The target was thioredoxin from Planococcaceae.

Target sequence: MEEWSIDQWNKERTNTEQTALFVYTTMCGTCQVAEKMLAIIQTMRPNLRIGKINVQFASQLVEQYKIESVPCLLVEKQGNMEQKLYAFQSVPYLLEIFDKKTLT

Starting minibinder sequence: PLSPEDERKLRALKRLAKRLLEEEDNPENLAILAYALVAAAAFISPNAAREVLMIVKERVKRLDEESKRRFFAHLKRHHPAFYEIARRVFGQ

Predicted structure:
Amino acid sequence: MEEWSIDQWNKERTNTEQTALFVYTTMCGTCQVAEKMLAIIQTMRPNLRIGKINVQFASQLVEQYKIESVPCLLVEKQGNMEQKLYAFQSVPYLLEIFDKKTLT
Amino acid sequence: PLSPEDERKLRALKRLAKRLLEEEDNPENLAILAYALVAAAAFISPNAAREVLMIVKERVKRLDEESKRRFFAHLKRHHPAFYEIARRVFGQ
């Protein structure tokens, strides 16, 4: 999973149909498991653009998206905020979010 | 038979399953990953889910008895339907 800057996140979200950003911190065991689960999602959805950003470099995003804790997954479709997710134990739910084209 | 795209996804998922499950030593995290991997495989096909479940079984066989207990306790608490399938397949 590629490390993204805020500028890279904004480029990806405006230039791709579906984008996600994983907000994490180092010394975080649940973040390590969450990243592994996102690797599964990426394998199932090769065209999904997923990046990661350490929260210490993401204060703008914390304020903008009202991020309350880490790990956090931001999901956007067609440049619009779709979902902000803190619980990663629901891989089937995540796969269905990325499969659905309900925003047509 | 699987489409070429689904065959590629399954091969990639099985390779990832072997790596992720081998790299993880915490039984509760193993249970989380096992459910996630099998559930993802089920989006491909029932047979794909069975293939990935067998990869999970091989990893779980190598756990000590306390780690196995923690693994199944987590599944029973958080994923009871998957727990029942895993219990039968693993001979628990």

All structures and binding outcomes described here were computed, and none was measured.

Trial 1 introduced Y35H+L63V into the starting design, and predicted affinity increased. Tyr35, on the binder's second helix, had rested against target Pro92, whereas the smaller histidine made no persistent contact. Binder position 63, in a loop, had no lasting contact with the target as either leucine or valine. The contacts therefore did not explain the gain. This variant became the template, the best design so far and the one to which further mutations were applied.

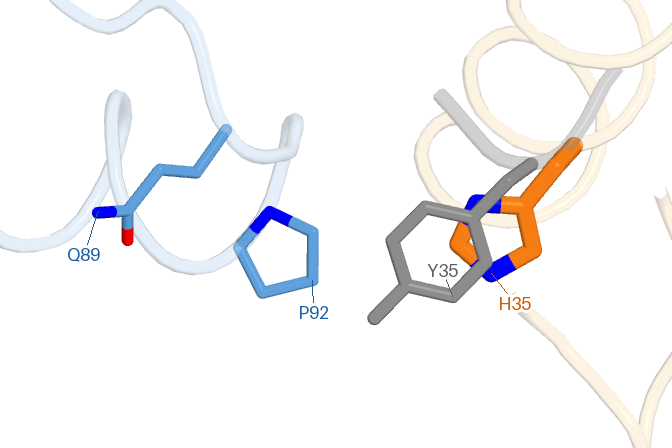
Y35H beside target Gln89 and Pro92, with the old side chain in gray, the new one in orange and the target's residues in blue. Dashes in these pictures mark polar contacts in a single prediction; the description keeps to bonds found in a majority of the models.

In trial 2, K9H+A12E+A40P was predicted to bind far more weakly than the template. On the first helix, binder Lys9 had hydrogen-bonded to the backbone of target Met44; histidine only grazed that area, and binder position 12 remained marginal. Binder Pro40 touched target Met44 and Val91, but binder Leu13, Phe43 and Ile44 lost their packing against target Thr43, Leu95 and Met44, respectively. Proline cannot donate a helical backbone hydrogen bond, so distortion of the second helix may have contributed to these scattered losses. The mutations were discarded.

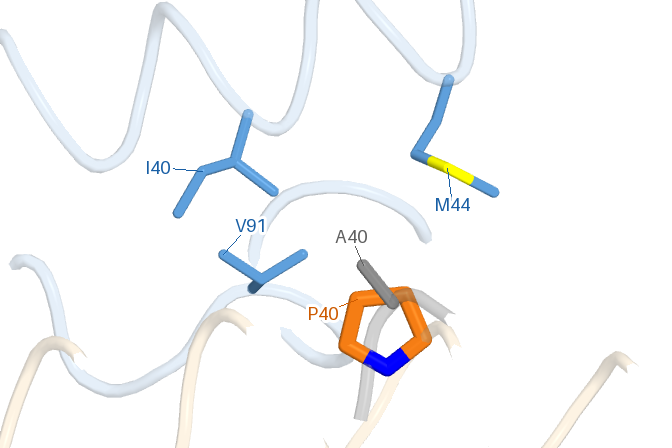
A40P with target Ile40, Met44 and Val91.

Trial 3 tested L16K+E24R+L33P, which underperformed badly in silico and was dropped. In the template, binder Leu16 had covered target Ala39 and Ile40, while target Lys36 had formed a salt bridge with binder Glu24 and packed against binder Leu33. The variant could not be placed reliably on the target. Each mutation was a plausible cause: one put a charge on a nonpolar patch, one turned attraction into likely repulsion, and one put proline in a helix.

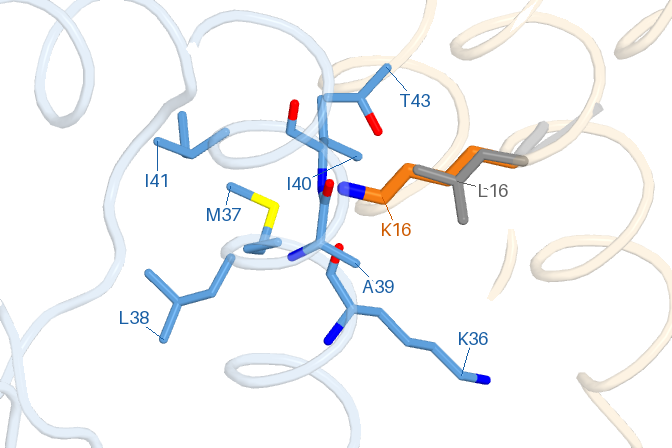
L16K, overlaid on the template's pose, with target Lys36, Met37, Ala39, Ile40 and Thr43 among the residues drawn.

With N29D+I32V+F43E, trial 4 produced a design predicted to bind more tightly. All three sites lay on the second helix. Binder Phe43 had leaned on target Pro92 and Leu95; the glutamate instead lay against target Met44 and formed a salt bridge with target Arg45, despite the like charge of target Asp99 nearby. Binder Asp29 preserved the contact with target Val33, which binder Val32 engaged more fully than isoleucine had, and binder Lys9 gained packing against target Met44. The new charge pair may have helped, although its effect was not isolated. All three mutations entered the template.

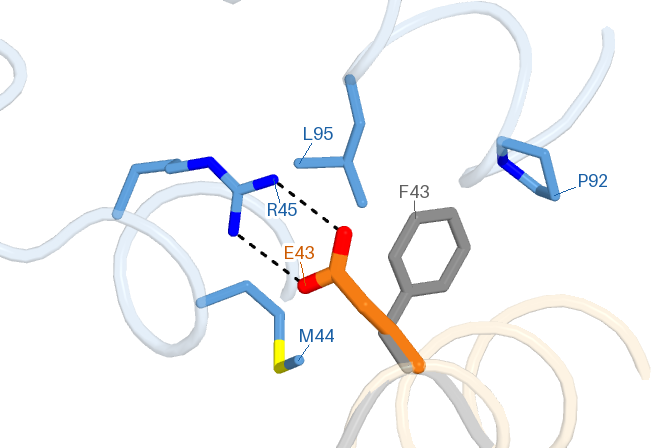
F43E among target Met44, Arg45, Pro92 and Leu95.

Trial 5 applied L16E+E24H+L33A, and predicted affinity decreased sharply. No dependable model of the complex emerged, so only the old contacts offered guidance. The mutations removed the binder leucine that covered target Ala39 and Ile40, along with both an acidic and a hydrophobic partner of target Lys36. Charges of both signs at binder position 16 had now accompanied large losses, consistent with a need for a nonpolar residue, but the same two other sites had changed each time. The template was kept.

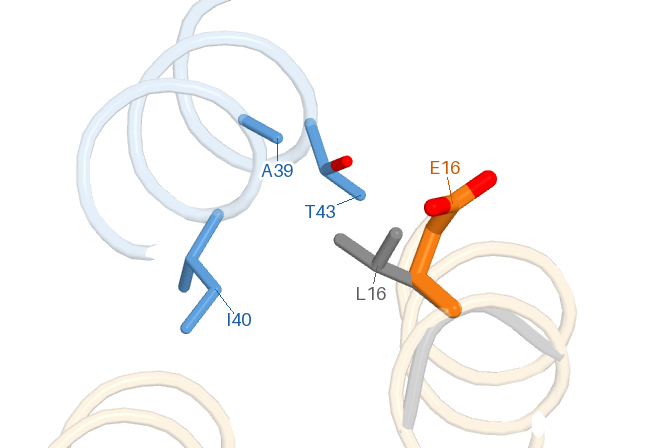
L16E, superimposed on the template's pose, near target Ala39, Ile40 and Thr43.

The E24G+A36I variant of trial 6 was predicted to bind much worse and was set aside. Glycine in the binder's loop abolished the salt bridge to target Lys36. Binder Ala36 had only brushed target Met37, Ile40 and Val91, and isoleucine packed against all three. However, binder Leu13, Ala39 and Glu43 lost their packing against target Thr43, Pro92 and Met44, respectively. The branched side chain may have wedged the surfaces apart, gaining local contact at the expense of the wider fit.

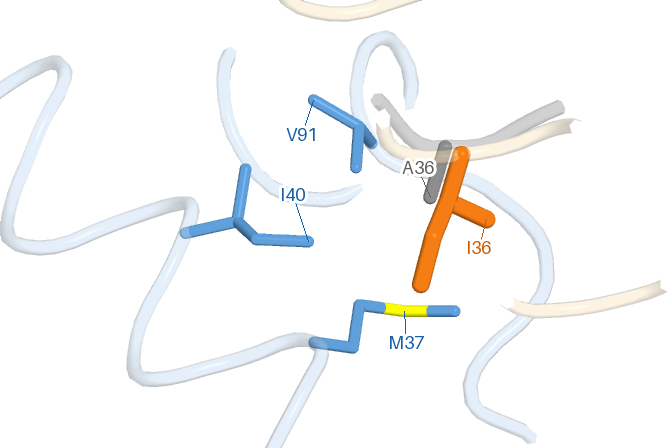
A36I facing target Met37, Ile40 and Val91.

Trial 7 combined L13P+L33I+A40L, with a large decrease in predicted affinity. Binder Leu13, Leu33 and Ala40 had contacted target Thr43, Lys36 and Met44, respectively, but the variant's binding geometry was too uncertain to assign new contacts. Proline could have disrupted the first helix, and leucine could have overfilled the space that alanine occupied on the second. None of the three was retained.

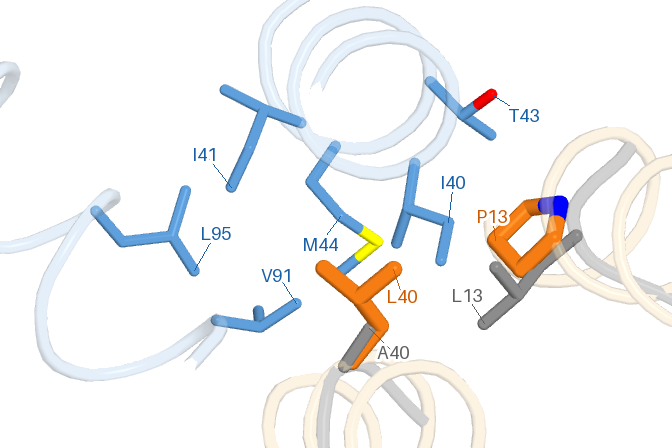
A40L and L13P, placed on the template's pose, with target Ile40, Ile41, Thr43, Met44, Val91 and Leu95.

In trial 8, L37V+E43Y left predicted affinity about the same. Valine at binder position 37 still reached target Ile40. Binder Tyr43 gave up the glutamate's contacts with target Met44 and Arg45 and settled against target Pro92 and Leu95, as the original phenylalanine had, while binder Leu13 lost its packing against target Thr43. Binder position 43 thus seemed to have two workable arrangements, one charged and one aromatic. The template stayed as it was.

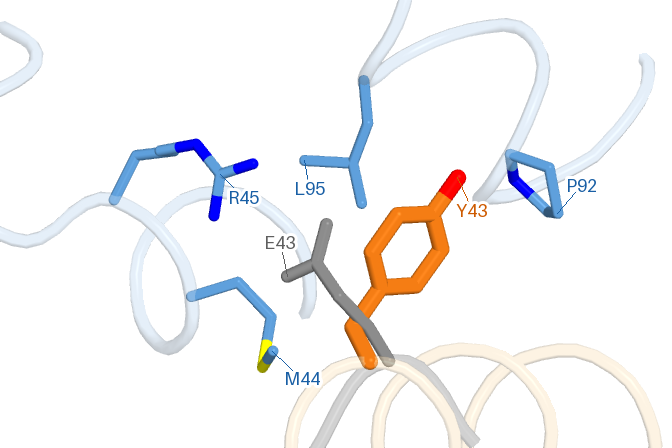
E43Y with target Met44, Arg45, Pro92 and Leu95.

Trial 9 introduced A36G+H79F, which outperformed the template in silico. Binder Gly36 made only light contact with target Ile40 and Val91. Binder Phe79, in a loop, skimmed target Gln89 as histidine had, and also target Ser90. The clearer changes lay elsewhere, as binder Val32 gained packing against target Met37 and binder His35 against target Pro92. Although glycine usually destabilizes helices, removing a methyl group may have let the second helix sit closer, the converse of the proposed effect of isoleucine. Neither mutation was tested alone, and both were carried forward.

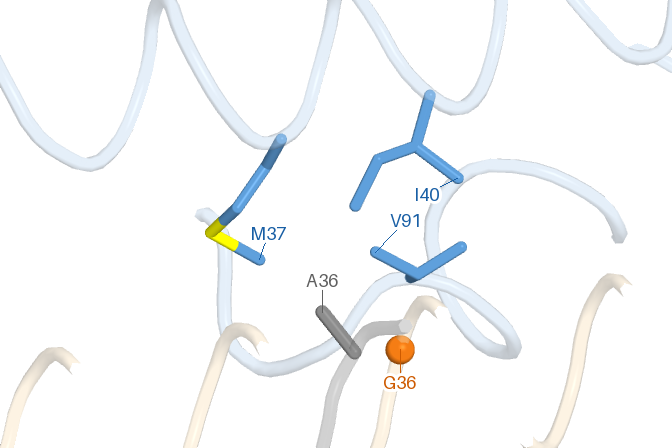
A36G opposite target Met37, Ile40 and Val91.

D29N+I44L, in trial 10, was predicted to bind about as well as the new template and was not adopted. The restored binder Asn29 kept the contact with target Val33, and binder Leu44 kept the one with target Met44. Binder Lys9 shifted its packing from target Met44 to Pro46, and binder Glu23 gained a backbone hydrogen bond with target Lys36. The negative charge at binder position 29 therefore appeared dispensable.

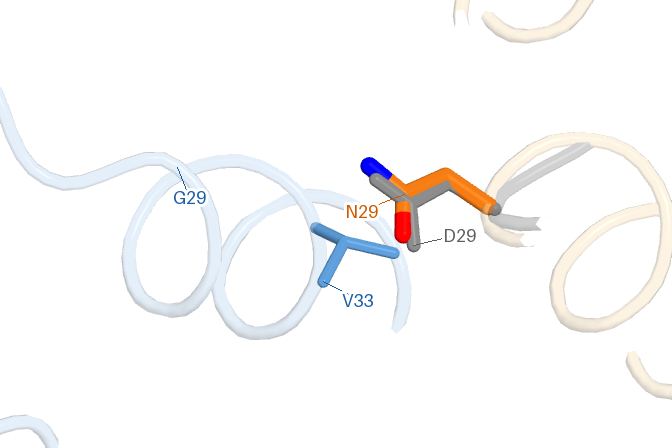
D29N next to target Gly29 and Val33.

Trial 11 tested D29L+E43D, and predicted affinity decreased. Binder Leu29 met target Val33 as aspartate had. Binder Asp43 retained the salt bridge with target Arg45 but, being one methylene shorter than glutamate, no longer packed against target Met44. This suggested that the charge pair could not replace the nonpolar contact supplied by glutamate or tyrosine, although the loss of a polar residue at binder position 29 could also have mattered. The template was unchanged.

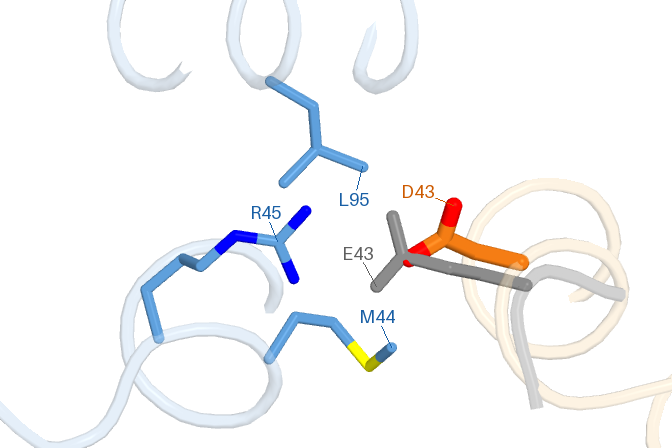
E43D alongside target Met44, Arg45 and Leu95.

For L16Y+E43W, in trial 12, the prediction was much weaker binding, and the pair was rejected. Binder Tyr16 kept leucine's contact with target Ala39 but lost that with target Ile40. Binder Trp43 lay against target Leu95 and Asp99 instead of Met44 and Arg45. Binder Lys9 also lost its hydrogen bond to the backbone of target Met44, though it no longer sat near the like charge of target Arg45. Either large ring may have been too bulky to preserve the fit.

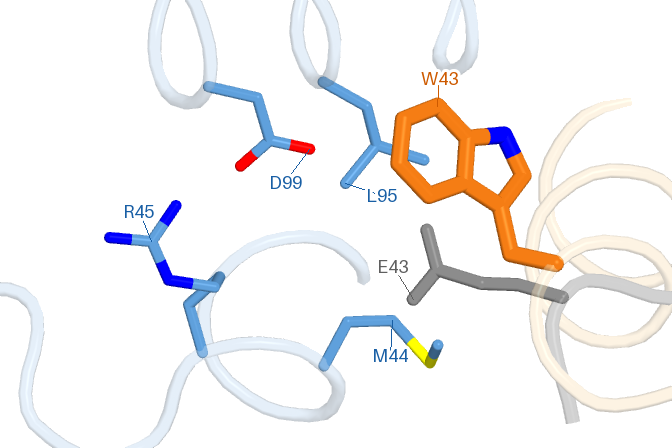
E43W among target Met44, Arg45, Leu95 and Asp99.

Trial 13 applied L20F+E24F, which performed on a par with the template in silico. On the first helix, binder Phe20 stayed on target Lys36 but exchanged target Ile40 for Ala39, which binder Leu16 relinquished. Binder Phe24 replaced the salt bridge with packing against target Gln32, Val33 and Lys36, and binder Glu23 took over as the lysine's acidic partner. The new packing and the substitute salt bridge may have offset what was lost. Neither mutation was kept.

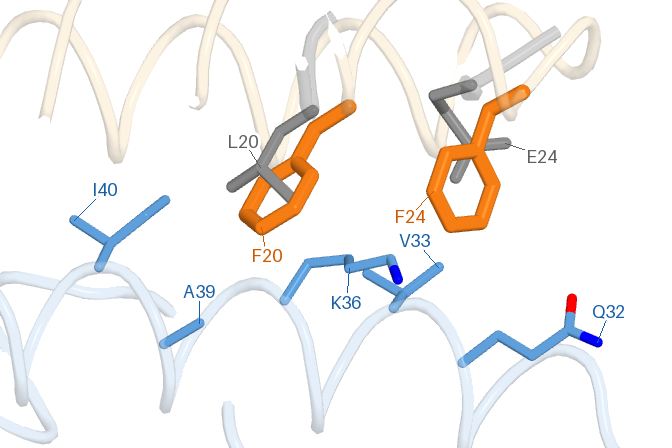
L20F and E24F with target Gln32, Val33, Lys36, Ala39 and Ile40.

In trial 14, L13I+F79Y made no appreciable difference to predicted affinity. Binder Leu13 had spanned target Thr43 and Met44, whereas isoleucine reached only the threonine, and binder Glu43 also lost its packing against that methionine. Binder Tyr79 touched target Gln89 and Ser90 as lightly as phenylalanine had. Some loss of contact around target Met44 thus seemed tolerable, which weakened the packing explanation for trial 11. The template was retained.

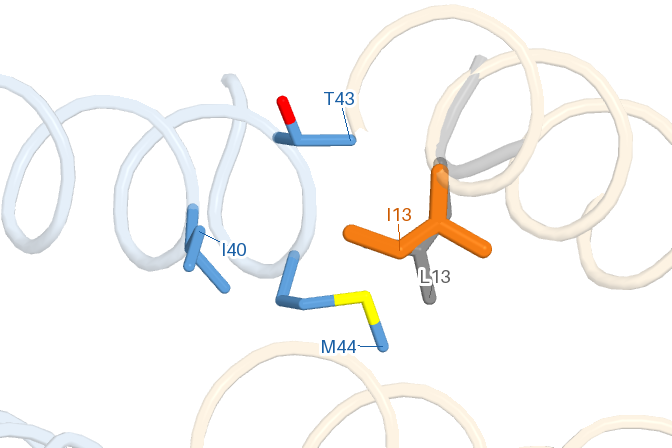
L13I near target Ile40, Thr43 and Met44.

The L16V+E24Q variant of trial 15 roughly matched the template in silico and did not replace it. Binder Val16 withdrew from target Ala39 and Ile40 and only grazed target Thr43, while binder Gln24 traded the salt bridge for faint contact with target Val33 and Lys36. In possible compensation, binder Glu23 formed a backbone hydrogen bond with target Lys36, and binder Leu33 and Phe79 gained packing against target Met37 and Ser90, respectively. A smaller aliphatic residue at binder position 16 appeared easier to accommodate than a charged or aromatic one.

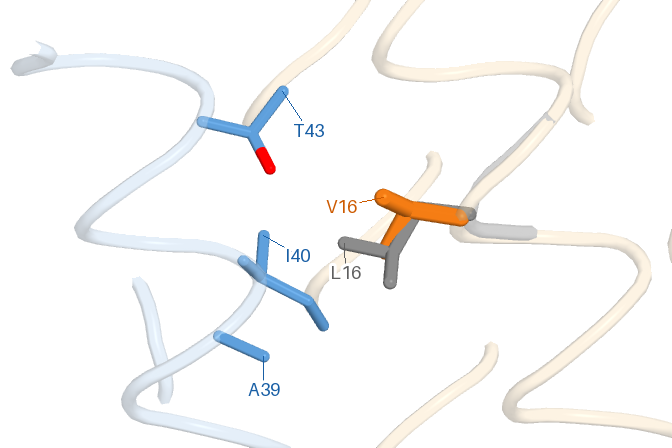
L16V beside target Ala39, Ile40 and Thr43.

Trial 16 introduced H35E+E65G, and predicted affinity held steady. Binder Glu35 rested on target Pro92 just as histidine had, suggesting that this contact did not require a ring. Binder position 65, on the fourth helix, made no sustained contact with the target before or after mutation. The pair was not carried forward.

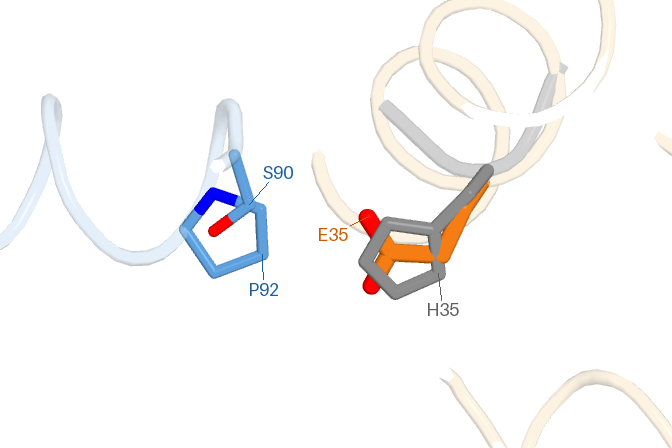
H35E with target Ser90 and Pro92.

In trial 17, L37R+A40I was predicted to bind far worse and was discarded. Binder Leu37 and Ala40 had sat against target Ile40 and Met44, respectively, and no trustworthy arrangement was obtained for the variant. Arginine probably brought a charge into a hydrophobic part of the interface, where it would be costly to bury. Isoleucine may have crowded a site at which proline and leucine had also accompanied large losses.

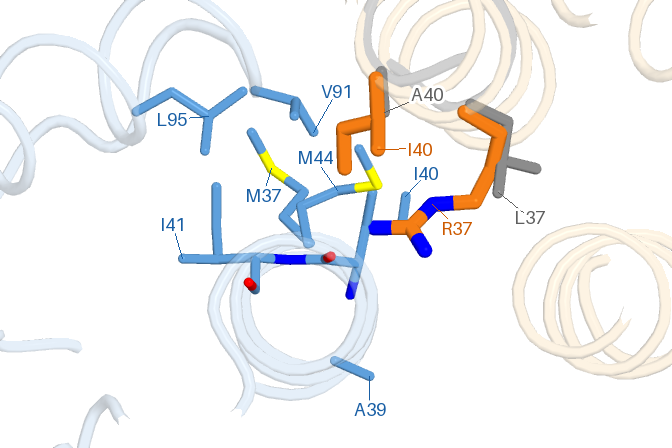
L37R and A40I, overlaid on the template's pose, with target Met37, Ala39, Ile40, Ile41, Met44, Val91 and Leu95.

The best design overall was the template established in trial 9. It carried N29D+I32V+Y35H+A36G+F43E+L63V+H79F, had a confidently modelled interface and was predicted to bind far better than the starting design.

Final minibinder sequence: PLSPEDERKLRALKRLAKRLLEEEDNPEDLAVLAHGLVAAAAEISPNAAREVLMIVKERVKRVDEESKRRFFAHLKRHFPAFYEIARRVFGQ

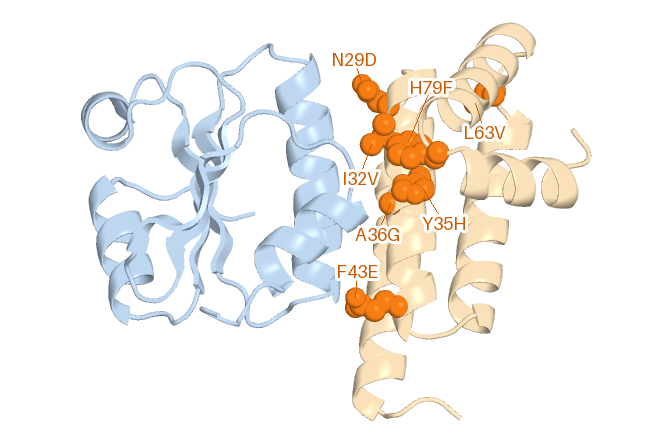
The whole final complex, with the target in pale blue, the binder in pale orange and the side chains that differ from the start as orange spheres.

Overall, the predictions favored a binder whose first two helices fitted closely over a largely nonpolar target surface, comprising Val33, Met37, Ala39, Ile40, Thr43, Met44 and Pro92. Binder Leu13, Leu16, Leu20, Val32, Leu33, Leu37 and Ile44 supplied the aliphatic packing, and conservative replacements were tolerated at positions 13, 16, 37 and 44. Among them sat the binder's small Gly36, Ala39 and Ala40, which probably allowed close approach. Binder position 29 accepted aspartate or asparagine, and position 35 histidine or glutamate.

The favored polar contacts were a hydrogen bond from binder Lys9 to the backbone of target Met44 and salt bridges from binder Glu24 and Glu43 to target Lys36 and Arg45. Both glutamates could be replaced when other contacts formed, by phenylalanine or glutamine at position 24 and by tyrosine at position 43. Because mutations were always tested together, these preferences remained inferences. With that caveat, the predictions argued against proline in the binder's interface helices, charges at positions 16 and 37, the pairing of Tyr16 with Trp43 or of Leu29 with Asp43, and anything larger than alanine at positions 36 and 40.